Side-chain edits in a minibinder against tail fibers protein

The target was tail fibers protein, or possibly one domain of it: MVKRVIHPARAKLVGAMKNLQTANAQVGYFQEQGQHSSGFSYPALMYLQEVIGVPSASGKVYRRLFEITMMLNKQTLLEQTKKNLYKQLSSLNTDPSNTLEAFAKNTQKAIKRGFGNSAILPPNAPSTVKKKGFNAPLVETGDLRDNLAYKISTKKGIKK

The starting design was a 63-residue minibinder: MPLYKLKFKGPKEFFLNFNFGKQFLPVYKEIAEEFREDGEDDIADMVEALIEAVEEEEEEEEE

Predicted starting complex, target first:
Amino acid sequence: MVKRVIHPARAKLVGAMKNLQTANAQVGYFQEQGQHSSGFSYPALMYLQEVIGVPSASGKVYRRLFEITMMLNKQTLLEQTKKNLYKQLSSLNTDPSNTLEAFAKNTQKAIKRGFGNSAILPPNAPSTVKKKGFNAPLVETGDLRDNLAYKISTKKGIKK
Amino acid sequence: MPLYKLKFKGPKEFFLNFNFGKQFLPVYKEIAEEFREDGEDDIADMVEALIEAVEEEEEEEEE
């Protein structure tokens, strides 16, 4: 039975749970963070490394930090989320922001741990490291790691 | 179903997007089962209402 409106508090609780239906977490780089010292925006710099590839003497080198992090950590992140939500609901706390925040922070942490980890990412070619005016390898810039951000959002005031 | 969608909007945004509806449906199903096993049928019913709402939207939404 989807609807049990016997008790007003239960109906309110069901309504609050449905807010997860339209909730999103975003982990990455956003416009308000400005530009890296190289002159590239942070989003553009990560797109170059994750999707396009960085030129080197031996061809293009990809730094698929996001993809690899998610491949390695998906199950752990989901299990952490399940445990957090179970605990939250056991206390009849249906505010989705706590679960979204925890998930976003855990994902952010997992990606940050991937910066500079050669066991996860392909090693840099020597010519890539020496590129003029561009600190191309993910390994070499703490700015990228330190500016990794997250946002959470839920639909609010949406009718219908 | 993938857990996330990678989004890029020119030089402005590059991020993983996690939709807590469809993409987290397996998590909600596990939670409902665990609450039922623990005898918390009222809470399990609430989680199942979420599952039904997410499944009903599956055919209507396109991104």
């Amino acid at each position: 039975m989807v609807k049990r409106v016997i008790h007003p508090a239960r109906a309110k609780l069901v309504g609050a749970m449905k807010n997860l239906q339209t909730a999103n977490a975003q982990v990455g780089y956003f416009q308000e963070q400005g530009q890296h010292s190289s002159g590239f925006s942070y989003p553009a710099l990560m797109y170059l490394q994750e999707v396009i590839g960085v030129p080197s003497a031996s061809g293009k080198v990809y730094r698929r930090l996001f993809e690899i992090t998610m491949m390695l950590n998906k199950q752990t992140l989901l299990e952490q989320t399940k445990k957090n939500l179970y605990k939250q609901l056991s206390s009849l706390n249906t505010d989705p922001s706590n679960t979204l925040e925890a998930f976003a922070k855990n994902t952010q942490k997992a990606i940050k741990r991937g910066f500079g980890n050669s066991a996860i990412l392909p090693p840099n070619a020597p010519s890539t490291v020496k590129k003029k005016g561009f600190n191309a390898p993910l390994v070499e810039t703490g700015d990228l790691r330190d500016n990794l951000a997250y946002k959470i959002s839920t639909k609010k005031g949406i009718k219908k | 179903m993938p857990l996330y969608k990678l989004k890029f909007k020119g030089p402005k945004e590059f991020f993983l997007n996690f939709n807590f509806g469809k993409q987290f449906l397996p998590v909600y199903k596990e939670i409902a089962e665990e609450f039922r096993e623990d005898g918390e049928d009222d809470i399990a019913d609430m989680v199942e209402a979420l599952i039904e709402a997410v499944e009903e939207e599956e055919e209507e939404e396109e991104e």

All structures and binding outcomes described here were computed, not measured.

The first trial, Y28K, replaced a tyrosine in the binder's first helix that lay against the target's Leu20 and Leu85. Predicted affinity decreased relative to the starting design. The lysine found no stable partner and the binder shifted, probably because a charged, flexible chain could not cover two leucines as the ring had.

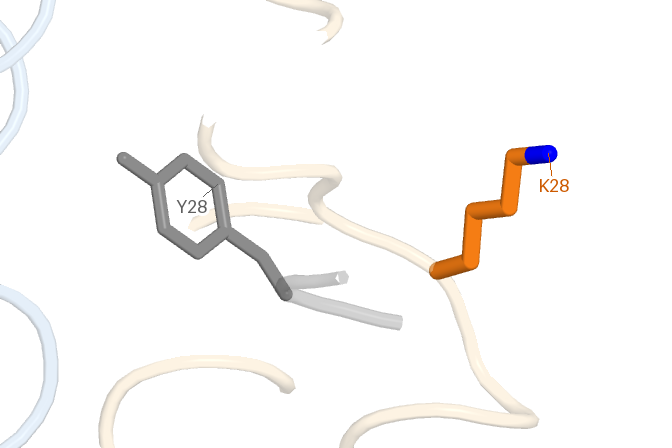
Y28K, with the old binder overlaid on the new pose and the old side chain gray, the new one orange and target residues (none near enough here) blue. These views use one predicted model apiece and draw its polar contacts as dashes; the description keeps to bonds found in a majority of the models.

The second trial was E13M+N19Y+F20V+I31E. The binder's Glu13 had only grazed the target, while Asn19 hydrogen-bonded to target Asn24 and Ile31 touched target Lys82 and Leu85. Binder Phe20, in a loop, lay among target Leu20, Ala23, Leu100 and Phe103 and made a backbone hydrogen bond to Ala23. The set was predicted to be very harmful. Val20 reached only Leu100, Tyr19 lost its hydrogen bond, and Glu31 put a charge beside target Met17, Tyr86 and Leu89. Any of these could have contributed.

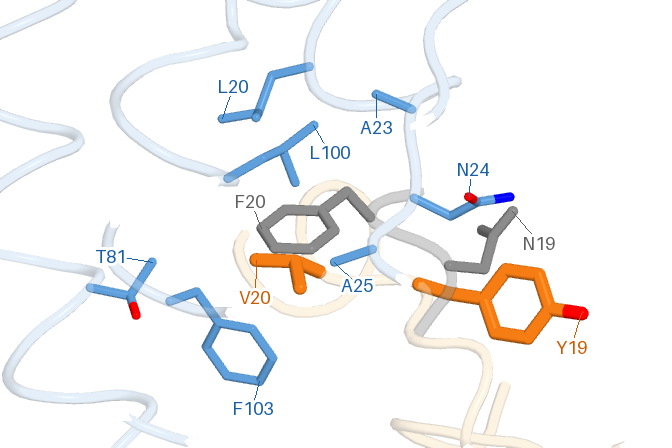
F20V and N19Y, with target Leu20, Ala23, Asn24, Leu100 and Phe103.

In the third trial, L50K altered a leucine in the binder's second helix that touched target Met17, Leu20 and Gln21. The edit was expected to hurt. Lysine kept Met17 but traded the other two for target Lys18, suggesting that a positive charge suited this partly nonpolar surface poorly.

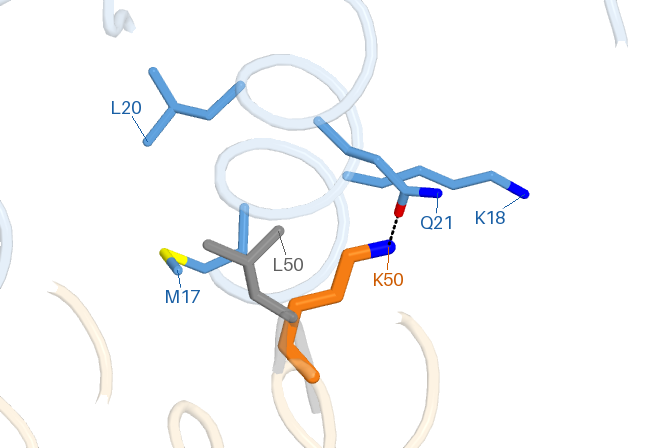
L50K, with target Met17, Lys18, Leu20 and Gln21.

The fourth trial, F24L, removed a ring in the binder's first helix that rested on target Leu78 and Phe103. It was predicted to be harmless but brought no gain, so the starting design stayed. Leucine only brushed target Leu78, Thr81 and Leu85, yet a smaller nonpolar group apparently sufficed.

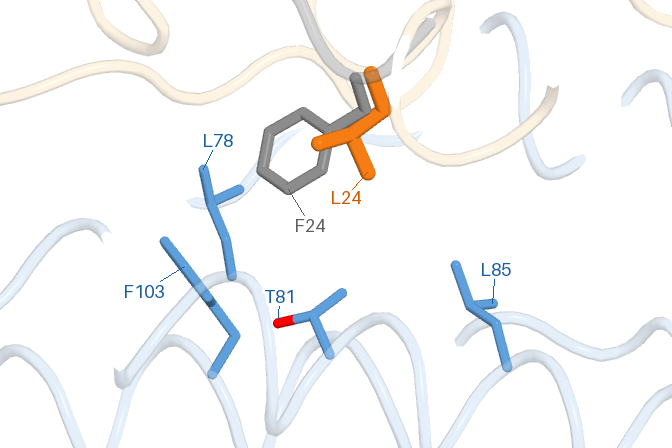
F24L, with target Leu78, Thr81, Leu85 and Phe103.

The fifth trial, F24E, replaced the same ring with an acid. Predicted affinity decreased sharply. Glutamate held no lasting contact. Taken with the leucine result, this suggested that nonpolar character mattered more here than aromaticity.

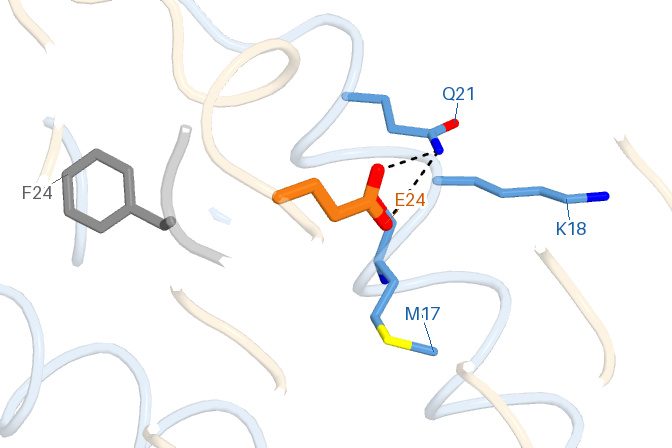
F24E, with the old binder overlaid on the new pose and target Met17, Lys18 and Gln21.

The sixth trial, F20E, changed only the binder ring lodged among target Leu20, Ala23, Leu100 and Phe103. This was expected to hurt badly. Glutamate touched only target Asn24, and the backbone bond to Ala23 disappeared. Burying a carboxylate in that hydrophobic pocket was presumably too costly.

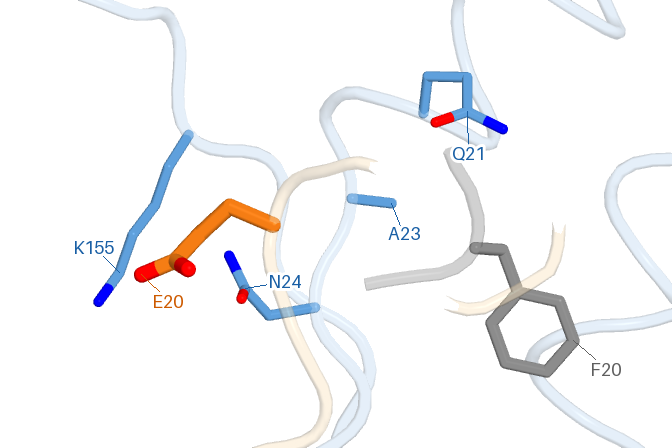
F20E, with the old binder overlaid on the new pose and target Gln21, Ala23 and Asn24.

The seventh trial combined L16F+Y28F+F35Y+M46N. Leu16, on the binder's second strand, had touched target Phe66 and Met70, and Tyr28 target Leu20 and Leu85. Binder Phe35 had covered target Tyr86, Leu89 and Ser90, and Met46 target Leu13 and Val14. Together the edits were predicted to be harmful. Phe16 added target Ile111 and Phe28 added target Met17, but Tyr35 gave up Leu89 while gaining hydrogen bonds, and Asn46 lost Val14. The lost nonpolar packing may have outweighed the gains.

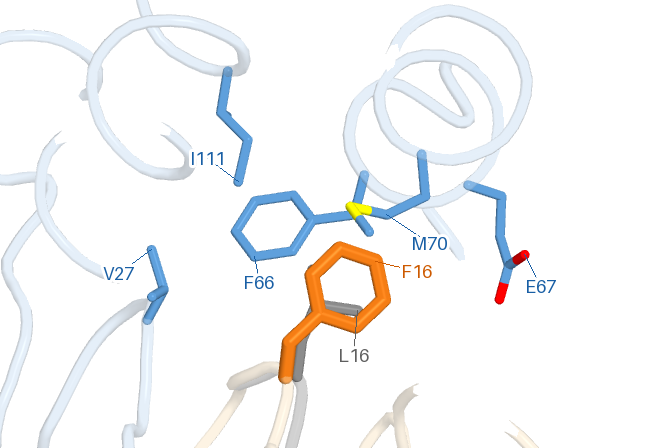
L16F, with target Val27, Phe66, Met70 and Ile111.

The eighth trial was F8Y+F18T+G21A+I43F. On the binder's strands, Phe8 had touched target Tyr47, and Phe18 target Ala25, Met70, Phe103 and Thr107. In its helices, Gly21 had scarcely met the target, and Ile43 lay against target Leu89 and Leu92. Predicted affinity increased, making this the best design so far. Tyr8 kept Tyr47, while Thr18 retained only Phe103 and its backbone bond to Ala25. Ala21 settled against target Gln21, and Phe43 spanned target Leu13, Ser90 and Leu92. Alanine may have steadied the helix and the new ring filled more space, but no edit was tested alone.

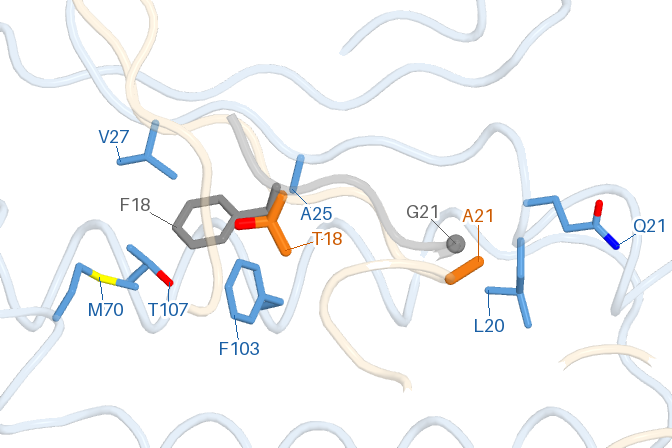
F18T and G21A, with target Gln21, Ala25, Met70, Phe103 and Thr107.

On this new background, the ninth trial made M1F+P2V+F15R+L16R. The binder's Met1 had formed a backbone hydrogen bond with target Lys74, which Pro2 skimmed. Binder Phe15 had rested on target Gln26 and Phe30, and Leu16 on target Phe66 and Met70. A large decrease in predicted affinity followed. Arg15 kept its partners and hydrogen-bonded to Gln26, but Arg16 lost Phe66 and the binder's first three residues disengaged. Charge at position 16 and the loosened terminus were both plausible causes.

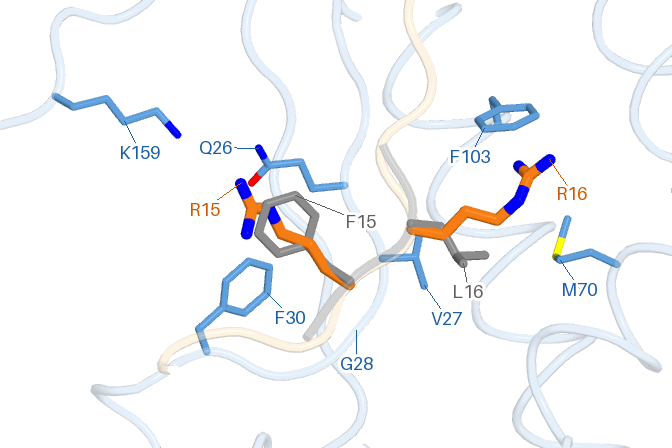
L16R and F15R, with target Gln26, Val27, Phe30 and Met70.

In the tenth trial, F35D removed the ring in the binder's first helix that covered target Tyr86, Leu89 and Ser90. The edit was predicted to be strongly harmful. Aspartate instead formed salt bridges with target Arg4 and Arg10, which apparently could not repay the lost hydrophobic contact.

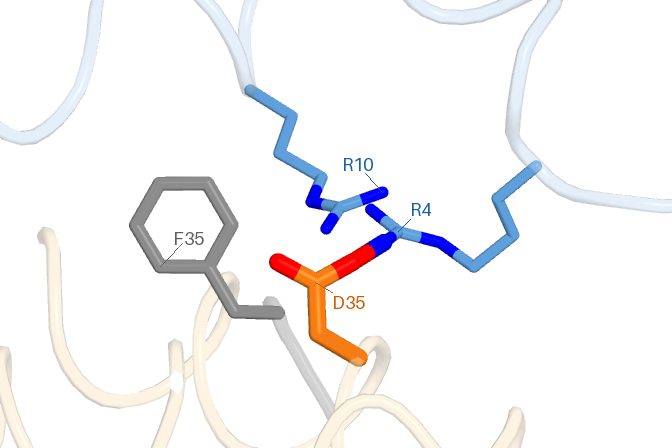
F35D, with the old binder overlaid on the new pose and target Arg4 and Arg10.

The eleventh trial, E13R, reversed the charge of a binder strand residue at the fringe of target Tyr29 and Pro43. Predicted affinity was essentially unchanged, and the edit was not kept. Arginine leaned on target Phe30, but this peripheral position seemed to accept either charge.

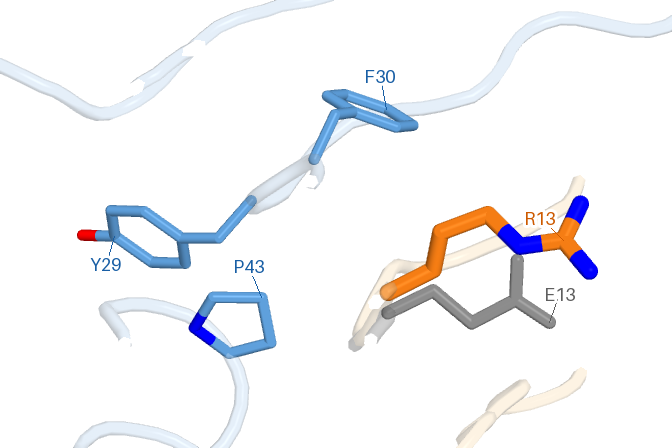
E13R, with target Tyr29, Phe30 and Pro43.

The twelfth trial joined L16D+F20M+E34D+F43V. Binder Leu16 had touched target Phe66 and Met70, and Phe20 filled its pocket, which now included target Thr81 and Thr99. Binder Glu34 had formed a salt bridge with target Lys82, and Phe43 met target Leu13, Ser90 and Leu92. The combination was expected to hurt considerably. Asp34 preserved the bridge, but Asp16 lost Phe66, Met20 kept only target Ala23 and Leu100, and Val43 only Leu13. Thinner packing at three sites was the likely cause.

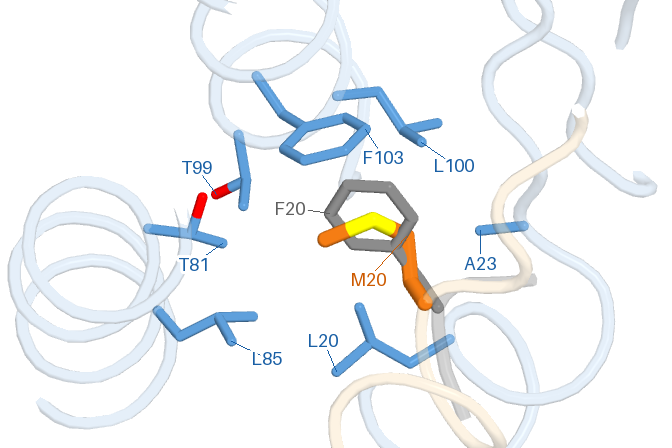
F20M, with target Leu20, Ala23, Thr81, Thr99, Leu100 and Phe103.

The thirteenth trial was F14L+F20I+E30Q+I31N. Phe14, on the binder's second strand, had nestled among target Pro43, Met46, Tyr47, Glu50, Val51 and Phe66, and Phe20 occupied its own pocket. Binder Glu30 had paired with target Lys82, and Ile31 touched target Lys82, Leu85 and Tyr86. Predicted affinity decreased steeply. Leu14 no longer reached Glu50 or Val51, Ile20 lost target Ala23, Thr81 and Thr99, and Gln30 and Asn31 hardly met the target. Two underfilled pockets and a missing salt bridge probably shared the cost.

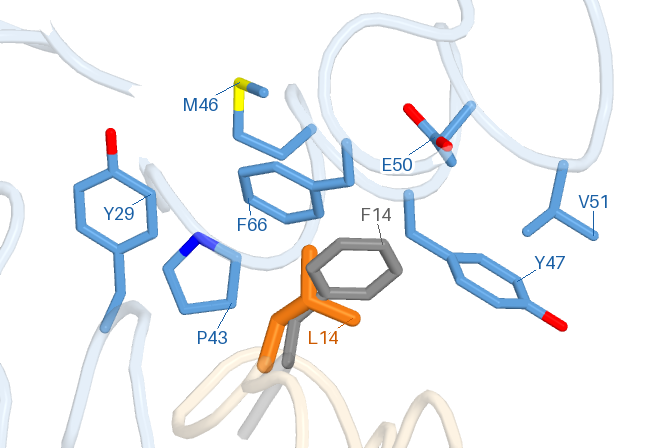
F14L, with target Pro43, Met46, Tyr47, Glu50, Val51 and Phe66.

In the fourteenth trial, L3E changed a leucine near the binder's N-terminus that lay along target Lys74, Leu77 and Leu78. It was expected to hurt. Glutamate formed a salt bridge with Lys74 but left both leucines, so an ion pair again seemed a poor substitute for nonpolar packing.

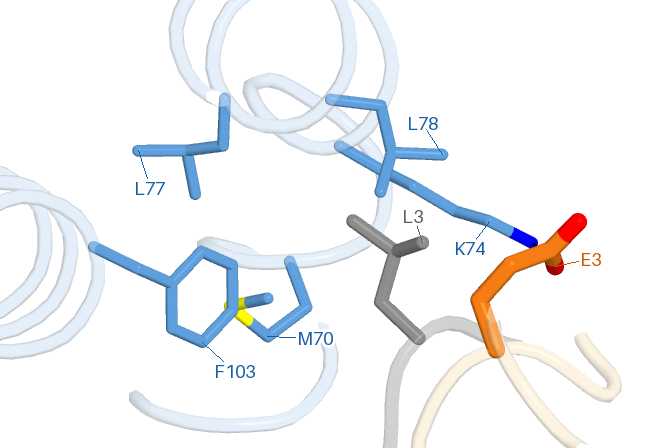
L3E, with target Lys74, Leu77 and Leu78.

The fifteenth trial, L50F, enlarged the binder leucine that by then touched target Met17 and Gln21. The edit was predicted to be helpful and was carried into the best design so far. Phenylalanine kept the same partners, while the distant binder Glu13 gained a hydrogen bond to the backbone of target Gln31. The ring may have covered Met17 more fully, though the contacts alone did not explain the gain.

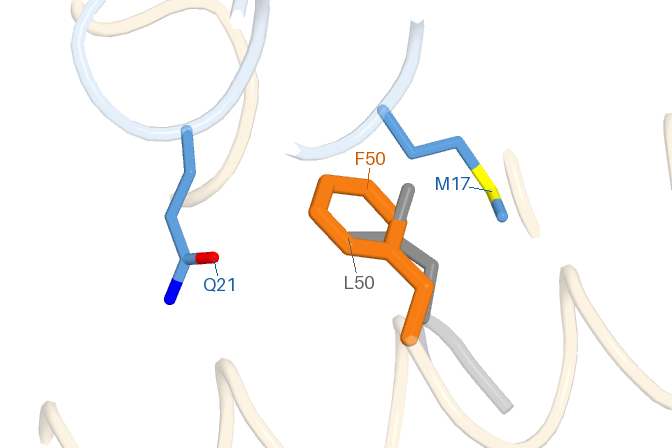
L50F, with target Met17 and Gln21.

The sixteenth trial introduced Y8D+A21W+I31F+D42W. Binder Tyr8 had touched target Ala44 and Tyr47, Ala21 target Gln21, and Ile31 target Leu85 and Tyr86, while Asp42 just reached target Arg10. The predicted effect was severely harmful. Asp8 lost Ala44, and binder Glu13 let go of target Gln31. All three new rings gained contacts, Phe31 adding target Lys82 and Leu89. Crowding or the new acid may have been responsible, but the contacts offered no clear explanation.

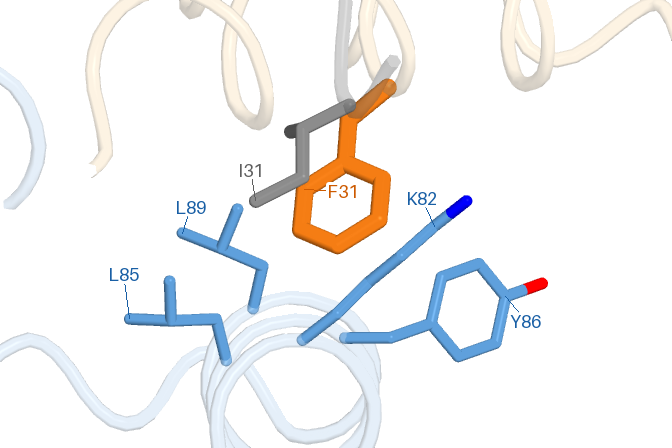
I31F, with target Lys82, Leu85, Tyr86 and Leu89.

The seventeenth trial was M1K+L16I+F20N+E34D. Binder Met1 had bonded to target Lys74, Leu16 touched target Phe66 and Met70, Phe20 filled its pocket, and Glu34 paired with target Lys82. Predicted affinity decreased greatly. Ile16 and Asp34 kept their partners, whereas Lys1 and Asn20 made no stable contact. The emptied pocket was the likeliest cause, since every design lacking Phe20 had fared much worse.

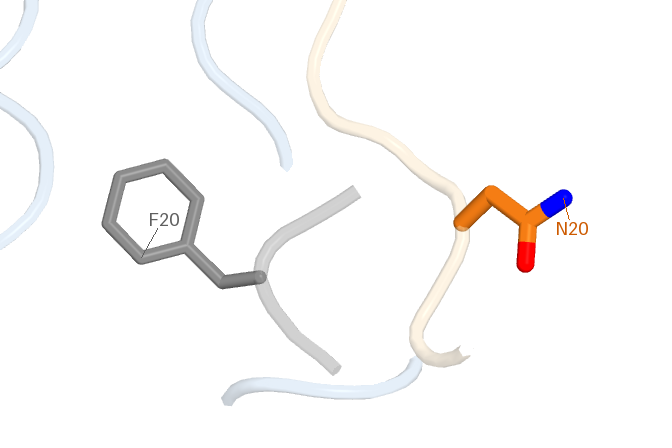
F20N, with the old binder overlaid on the new pose and no target residue near enough to draw.

The best design overall, with a confidently predicted interface, carried F8Y+F18T+G21A+I43F+L50F: MPLYKLKYKGPKEFFLNTNFAKQFLPVYKEIAEEFREDGEDDFADMVEAFIEAVEEEEEEEEE

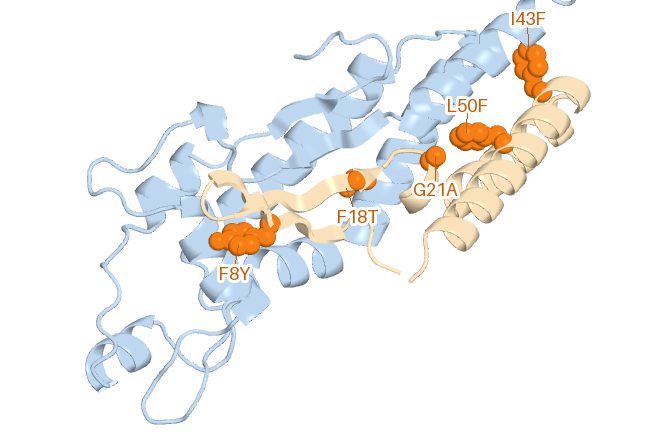
The final complex, with the target pale blue, the binder pale orange and side chains that differ from the start as orange spheres.

The predictions favored a binder whose strand paired through its backbone with target Ala25, Val27, Tyr29 and Gln31, backed by nonpolar side chains. Binder position 20 was best served by phenylalanine, in the pocket around target Leu20, Leu100 and Phe103. Phe14 and Leu16 covered the region around target Phe66, though both were changed only alongside other edits. Single edits supported leucine over glutamate at binder position 3, phenylalanine or leucine at 24, and rings over charges at 28, 35 and 50. Tyr8, Thr18, Ala21 and Phe43 were favored as a group, and position 13 tolerated either charge.

The predictions consistently disfavored charged replacements on the target's hydrophobic patches, even when a new salt bridge formed, and extra bulk did not ensure a gain. In the best model, the salt bridges lay beside intact nonpolar packing, where binder Glu30 and Glu34 met target Lys82.